Researcher: What is the target, and where is its site?

Modeller: It is a bacterial nucleotidyltransferase, possibly a single domain of it. The site spans helices, a strand and neighbouring loops. Every structure and outcome here is a prediction from a modelled complex, not a measurement.

Researcher: The target sequence is: MLTLRQILDRIQAHKASLRKKYNIRSIAVFGSYVRQEQSSKSDIDVLVEFERPPGLDFVDLADELEVIVGAPVDLVSRGALSQRGYESIAPDLRYV

The starting binder, a nanobody, is: QVQLVESGGGPVEAGGSLRLSCAASGRRVKYLDIAWFRQAPGKEREFLSVLSLRLNITSIADSVKGRFTMSRDPAKITVYLQMNGLKPEDTAVYYCAAGYDVDYDSLGDPSQYSDWGQGTQVTVSS

Folding the sequences together gives this model.
Amino acid sequence: MLTLRQILDRIQAHKASLRKKYNIRSIAVFGSYVRQEQSSKSDIDVLVEFERPPGLDFVDLADELEVIVGAPVDLVSRGALSQRGYESIAPDLRYV
Amino acid sequence: QVQLVESGGGPVEAGGSLRLSCAASGRRVKYLDIAWFRQAPGKEREFLSVLSLRLNITSIADSVKGRFTMSRDPAKITVYLQMNGLKPEDTAVYYCAAGYDVDYDSLGDPSQYSDWGQGTQVTVSS
Repeated sequence: MLTLRQILDRIQAHKASLRKKYNIRSIAVFGSYVRQEQSSKSDIDVLVEFERPPGLDFVDLADELEVIVGAPVDLVSRGALSQRGYESIAPDLRYV
Repeated sequence: QVQLVESGGGPVEAGGSLRLSCAASGRRVKYLDIAWFRQAPGKEREFLSVLSLRLNITSIADSVKGRFTMSRDPAKITVYLQMNGLKPEDTAVYYCAAGYDVDYDSLGDPSQYSDWGQGTQVTVSS
């Protein structure tokens, strides 16, 4: 089972490429992996902020992140969250 | 890329109800935001509602709040627009639309929705 450290390290190794290719302002991990509550069924929750609306880049990024980390990823963009939704996950965010 | 198929439109008397369906298929459909718009003759498309399949949250335009509700089938990638208390001014072509990362601060911007259905006609008689 992957650890939070392994997930962060894998994403960090590709961060410059991902930022350039997908126009990413920031990327963070959150959810059960950060709280160490993950199970074998847990997706890795990733928050991304794009510099501009991503269109299909959103799903291309989701696919690429799954390849990078080697596990299912649940991608959320900052633009899709209300302020209240963001506040609910903010304590768990671990930026890469 | 997704395909969207609307159904459920047709004639209805004022005060009546209809339920529209939008079936989605294609790439990574779980990430879709699926919206309903309508367009009356000679008017611009009007945003009505959106549902985030991934977050399972909805937003309804003020103009139809209380009369229209949006829901989904948890077993299928299908969303519904329940329309109650229909009025002649609700007569329009109703479209479903999908985008992968819709900005909830500009829900009515059609350019955010990469895929659109063919539309289904709703005609409300007095």

Numbering runs sequentially along each chain rather than following an antibody scheme. What does the binder substitution Asp101Ser do in CDR3?

Modeller: Predicted binding is greatly improved. The starting nanobody has no reliable placement, whereas now Ser101 rests against target Phe58. Removing a charge beside that hydrophobic ring probably helps. This becomes the best design so far, on which the next round builds.

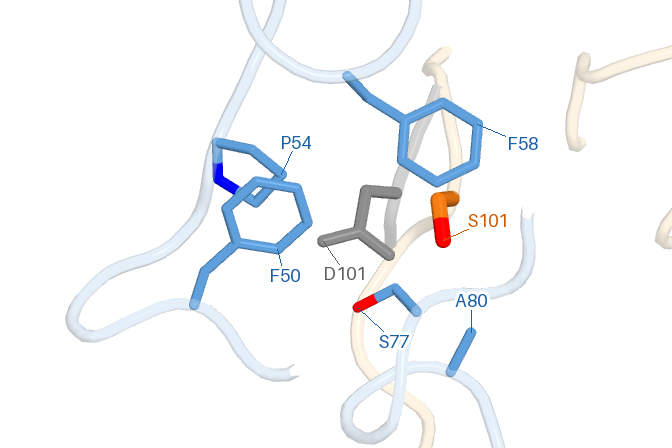
Asp101Ser near target Phe58 and Ser77, with the old side chain gray, the new one orange and target residues blue. Only one of the repeated predictions is pictured each time, with dashes for its possible hydrogen bonds; the description keeps to bonds found in a majority of the models.

Researcher: What about Tyr31Ser, in CDR1?

Modeller: It brings a large predicted loss and is dropped. Tyr31 lies against target Phe58, Ala62 and Leu75 and hydrogen bonds to the backbone of Val73 and Leu75. Serine only grazes Phe58. Binder Arg28 and Ser101 gain contacts with target Ala62 and Ser77, evidently without compensating.

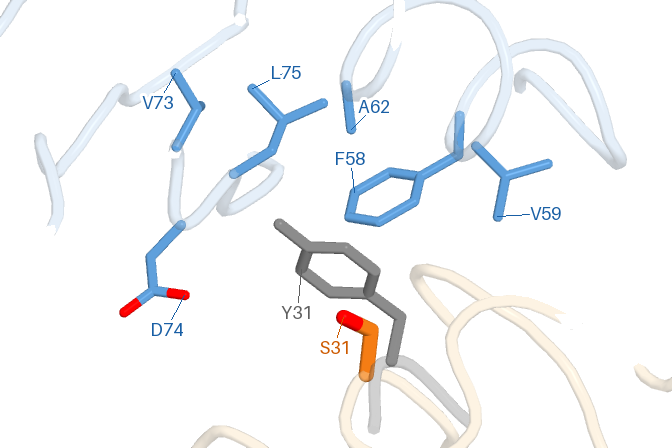
Tyr31Ser near target Phe58, Ala62, Val73 and Leu75.

Researcher: And Tyr31Asn together with Asp103Gln and Tyr104Trp in CDR3?

Modeller: Predicted binding is sharply reduced, so none is kept. Previously, besides Tyr31's contacts, Asp103 touches target Gly79, while Tyr104 makes a backbone-to-backbone hydrogen bond with Gly79 and lies along Ala80, Leu81 and Ser82. Afterwards the nanobody has no dependable position. No single substitution can be blamed.

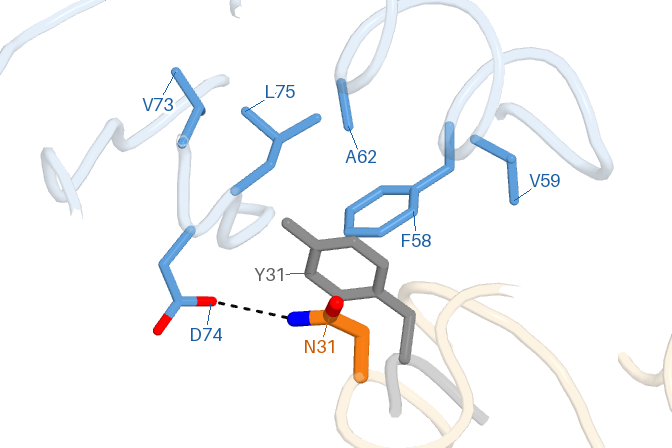
Tyr31Asn near target Phe58, Ala62, Val73 and Leu75.

Researcher: How does Tyr31Val fare?

Modeller: It is expected to reduce affinity greatly, and tyrosine stays. Valine merely brushes target Phe58 and Asp74, although binder Arg28 and Arg54 pick up target Ala62 and Val76. It is hydrophobic, but seems too short to replace the ring and cannot make the side-chain hydrogen bonds.

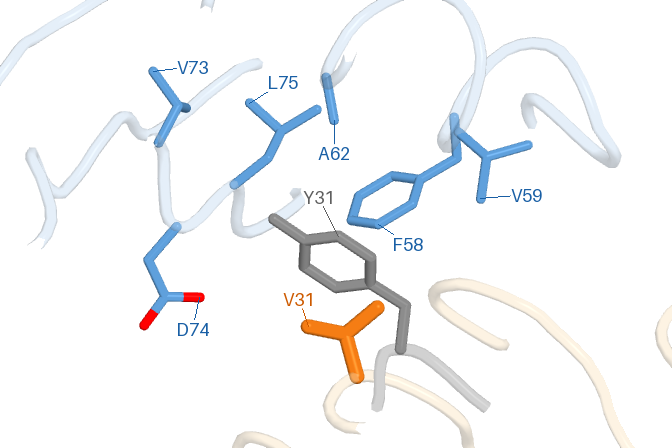
Tyr31Val near target Phe58, Asp74 and Leu75.

Researcher: What happens with Ser101Ala?

Modeller: Predicted binding is essentially unchanged. Alanine meets target Phe58 as serine does, suggesting that small size matters more than the hydroxyl. Serine is retained.

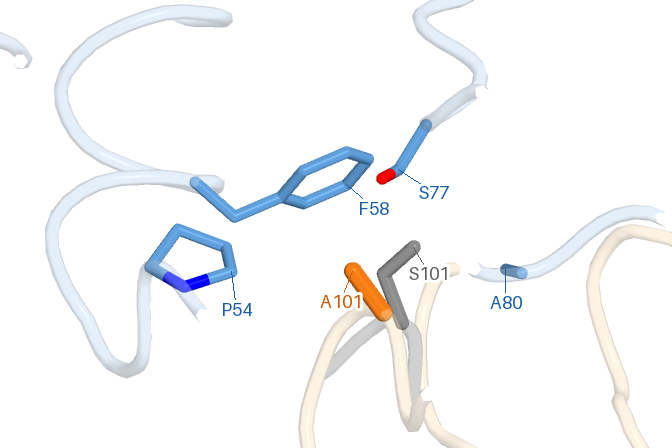
Ser101Ala near target Phe58 and Ser77.

Researcher: And Tyr100Thr, next door in CDR3?

Modeller: The predicted loss is large. Tyr100 covers target Leu56, Phe58 and Val59, a hydrophobic helical surface suited to a broad ring. With threonine, the complex cannot be modelled with confidence, so tyrosine remains.

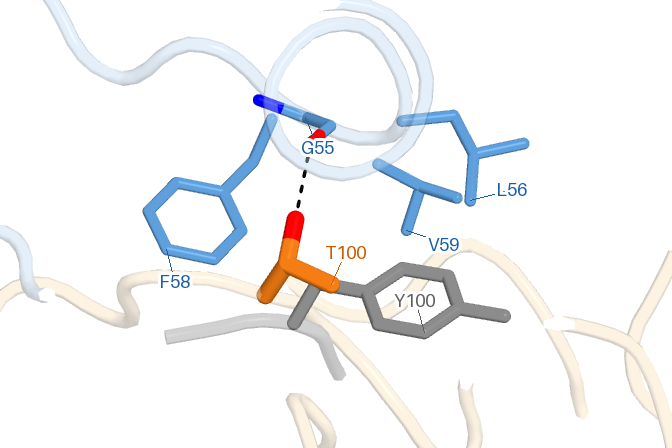
Tyr100Thr near target Leu56, Phe58 and Val59.

Researcher: What does Tyr31Phe do?

Modeller: Predicted binding is reduced, though less than with serine or valine. The ring still contacts target Phe58 and Ala62, but the Leu75 contact and the hydrogen bonds to the Val73 and Leu75 backbone disappear. Binder Ser101 gains a hydrogen bond to target Ser77. Both ring and hydroxyl appear to contribute, and Tyr31 stays.

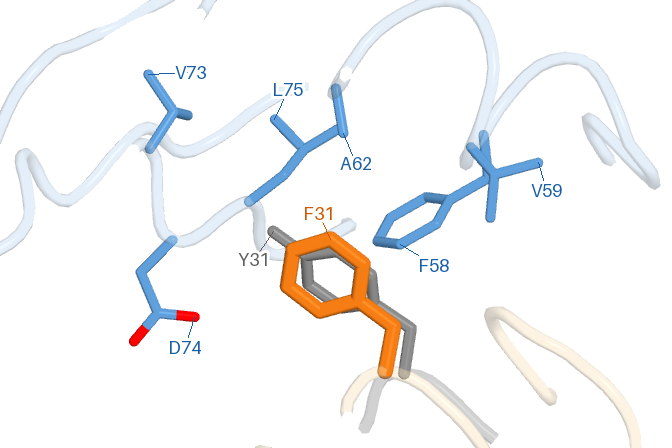
Tyr31Phe near target Phe58, Ala62, Val73 and Leu75.

Researcher: How about Tyr100Asn?

Modeller: Affinity is expected to fall steeply, and the substitution is discarded. Again no reliable binding arrangement emerges. Like threonine, asparagine is probably too small and polar to cover target Leu56, Phe58 and Val59.

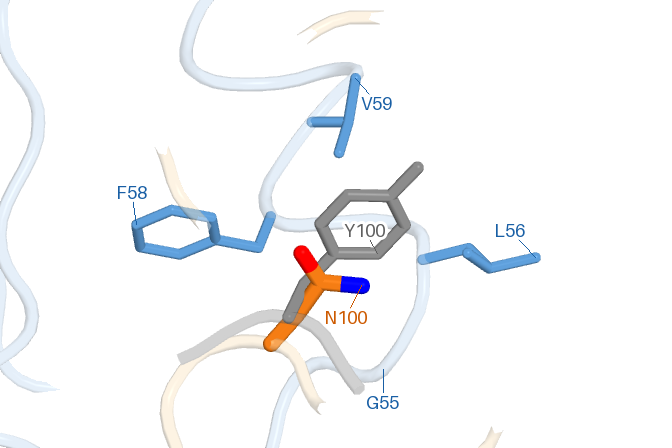
Tyr100Asn near target Leu56, Phe58 and Val59.

Researcher: And Asp103Asn?

Modeller: That gives a large predicted loss and is not kept. Asparagine touches target Gly79 just as aspartate does, so the local contact does not explain it. Elsewhere, binder Arg54 loses its salt bridge to target Asp45, and binder Leu55 and Tyr104 both leave target Leu81, which hints at a wider shift.

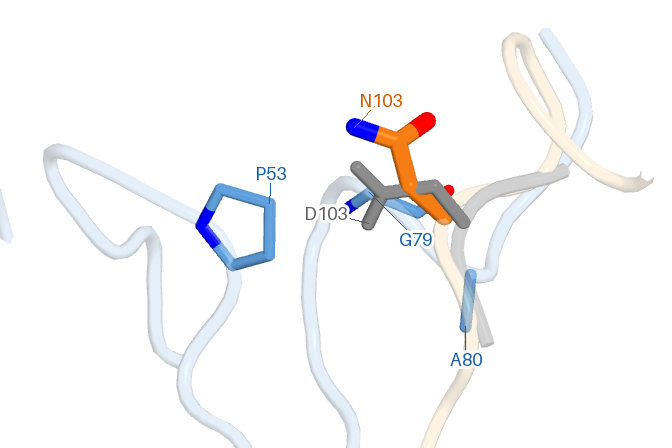
Asp103Asn near target Pro53, Gly79 and Ala80.

Researcher: What comes of combining Leu55Phe in CDR2 with Asp103Pro and Tyr104Arg?

Modeller: Predicted binding is improved, and all three enter the best design so far. Phe55 takes over leucine's contact with target Leu81. Pro103 meets target Pro53 instead of Gly79. Arg104 preserves tyrosine's contacts with target Ala80, Leu81 and Ser82 and the backbone hydrogen bond to Gly79, which needs no particular side chain. Binder Arg54 loses its Asp45 salt bridge and its packing against Asp74 on the target. Added nonpolar contact may help, but the credit cannot be divided.

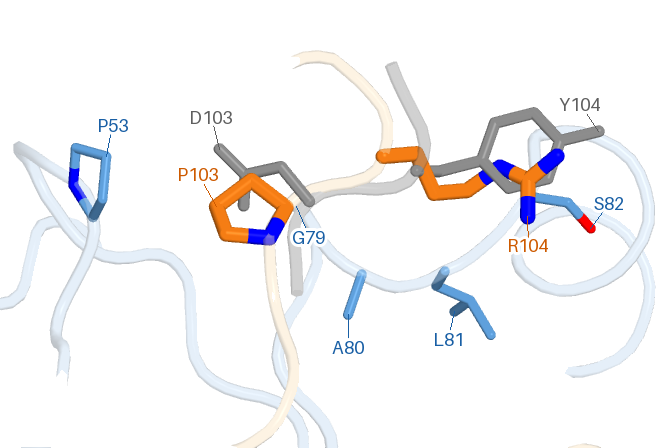
Tyr104Arg and Asp103Pro near target Pro53, Gly79, Ala80, Leu81 and Ser82.

Researcher: What about Ser114Gly, late in CDR3?

Modeller: It makes no real difference to predicted binding. Serine only skims target Leu56, and glycine has no consistent contact, so little seems to be at stake. Ser114 stays.

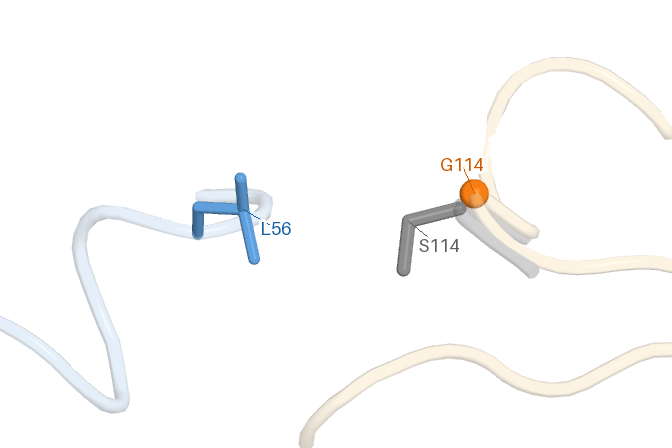
Ser114Gly near target Leu56.

Researcher: And Arg54His, in CDR2?

Modeller: It is expected to enhance affinity and joins the best design so far. Arginine's salt bridge with target Asp74 gives way to a histidine hydrogen bond. Binder Lys30 now forms a salt bridge with Asp74, and Phe55 reaches target Ala80. The shorter side chain may leave room for both neighbours to settle.

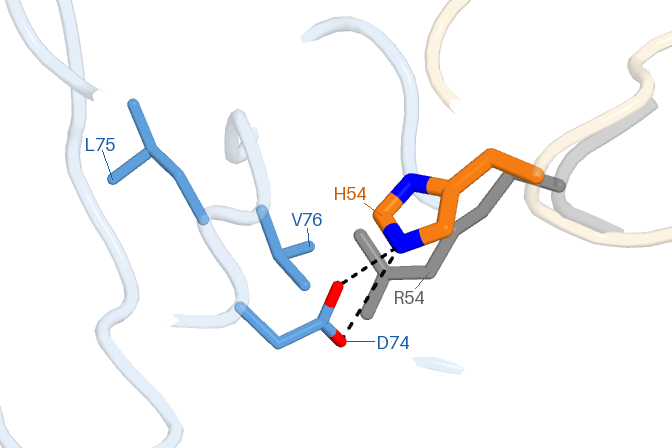
Arg54His near target Asp74, Leu75 and Val76.

Researcher: How do Arg28Leu in CDR1, His54Arg and Tyr100Arg fare together?

Modeller: Predicted binding is greatly reduced, and the set is dropped. Beforehand, Arg28 touches target Val59 and forms salt bridges with Asp63 and Glu66, His54 bonds to target Asp74, and Tyr100 covers the hydrophobic patch. Afterwards there is no trustworthy placement. The reversal at 54 undoes a predicted gain, but each substitution's share is unknown.

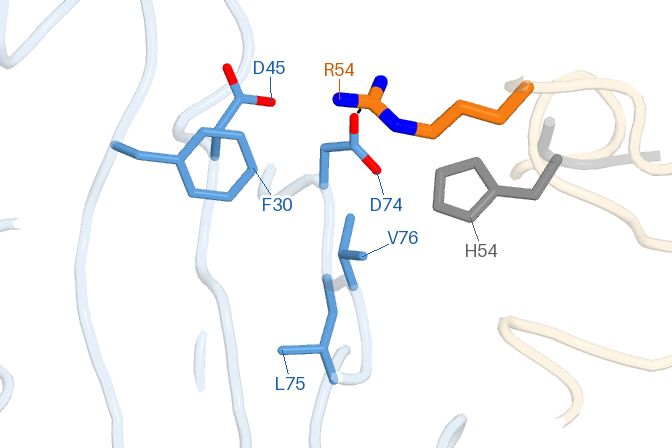
His54Arg near target Asp45, Asp74 and Val76.

Researcher: What does Val102Ile do in CDR3?

Modeller: Predicted binding stays about level. Valine scarcely reaches target Ala80, and isoleucine only grazes Gly79 and Ala80, so the extra carbon appears to add little. Valine is kept.

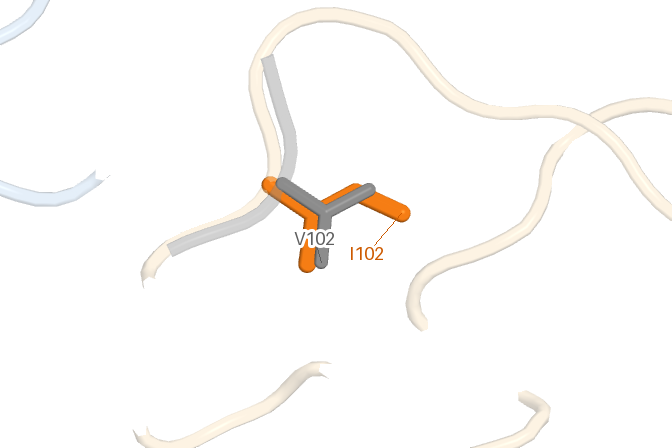
Val102Ile, with no target residue close enough to be drawn.

Researcher: And Pro103Ser?

Modeller: There is neither a clear predicted gain nor a loss. Proline's contact with target Pro53 is exchanged for contact with Gly79 and a hydrogen bond to its backbone, apparently an even trade. Proline remains.

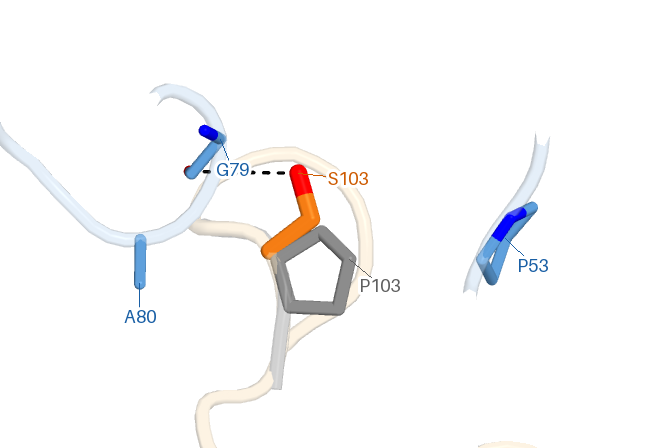
Pro103Ser near target Pro53, Gly79 and Ala80.

Researcher: What happens with Val102Trp?

Modeller: A large predicted loss rules it out. Tryptophan does press against target Ala80, but binder Lys30 loses its salt bridge to target Asp74, Pro103 leaves target Pro53, and Arg104 loses its backbone bond to target Gly79. The bulky ring probably displaces the loop.

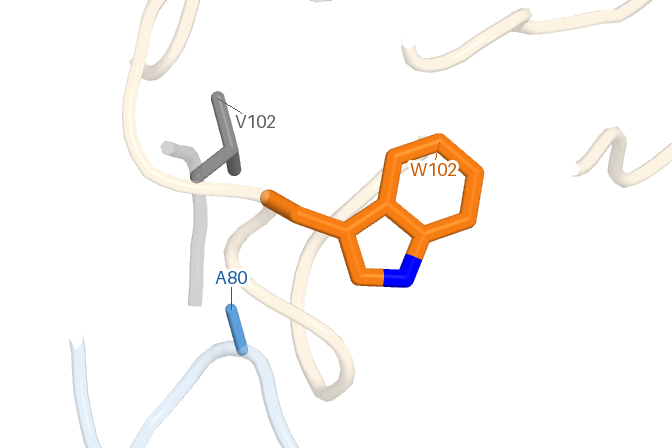
Val102Trp near target Ala80.

Researcher: How about Ser114Asp?

Modeller: Predicted binding is about the same, so serine stays. Aspartate makes fuller contact with target Leu56, but a carboxylate presumably gains little against leucine.

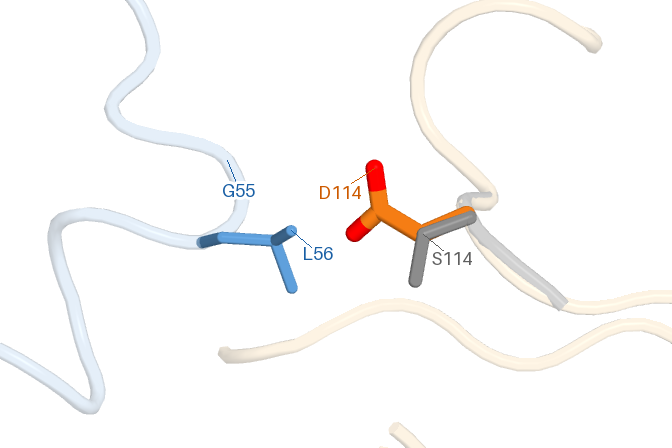
Ser114Asp near target Gly55 and Leu56.

Researcher: And Ser101Val?

Modeller: It is expected to reduce affinity severely and is set aside. Valine contacts target Phe58 and Ser77, but binder Tyr100 loses its hold on Phe58. Since serine and alanine both fit, the branched side chain probably crowds this spot.

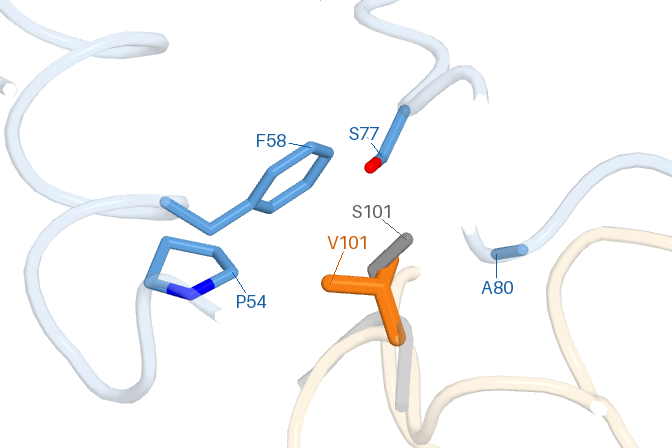
Ser101Val near target Phe58 and Ser77.

Researcher: Which design is best overall?

Modeller: The one carrying Arg54His, Leu55Phe, Asp101Ser, Asp103Pro and Tyr104Arg. Its modelled interface is confident, and predicted binding is far better than at the start.

Its sequence is: QVQLVESGGGPVEAGGSLRLSCAASGRRVKYLDIAWFRQAPGKEREFLSVLSLHFNITSIADSVKGRFTMSRDPAKITVYLQMNGLKPEDTAVYYCAAGYSVPRDSLGDPSQYSDWGQGTQVTVSS

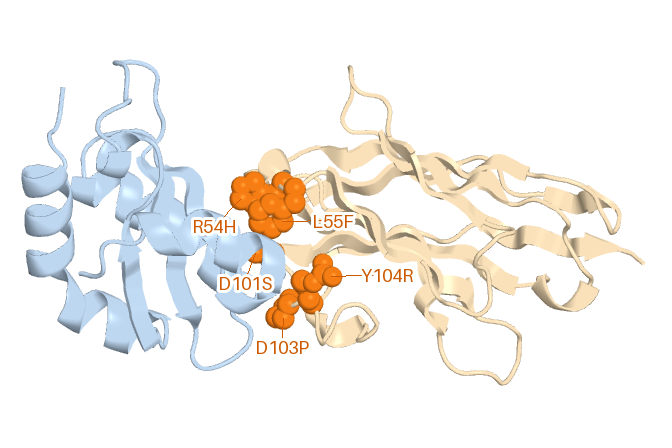
The whole final complex, with the target pale blue, the binder pale orange and side chains that differ from the start as orange spheres.

Researcher: So what does this target want from a binder?

Modeller: The predictions favor tyrosines at binder positions 31 and 100 around target Phe58, with Tyr31 also hydrogen bonding to the strand backbone. Beside them, position 101 needs a small, uncharged side chain, serine or alanine.

Around this core, binder Arg27 pairs with target Asp60 and Asp63, and Arg28 with Asp63 and Glu66, though neither is varied alone. Histidine is favored over arginine at 54, sharing target Asp74 with binder Lys30. Binder Phe55 covers target Val76, Ala80 and Leu81, while Arg104 follows Gly79 to Ser82. Position 103 accepts proline or serine, and 114 tolerates glycine or aspartate.

The predictions argue against shrinking either core tyrosine, removing Tyr31's hydroxyl, or placing aspartate or valine at 101, tryptophan at 102 or asparagine at 103. A new contact is unlikely to help if it dislodges those around it.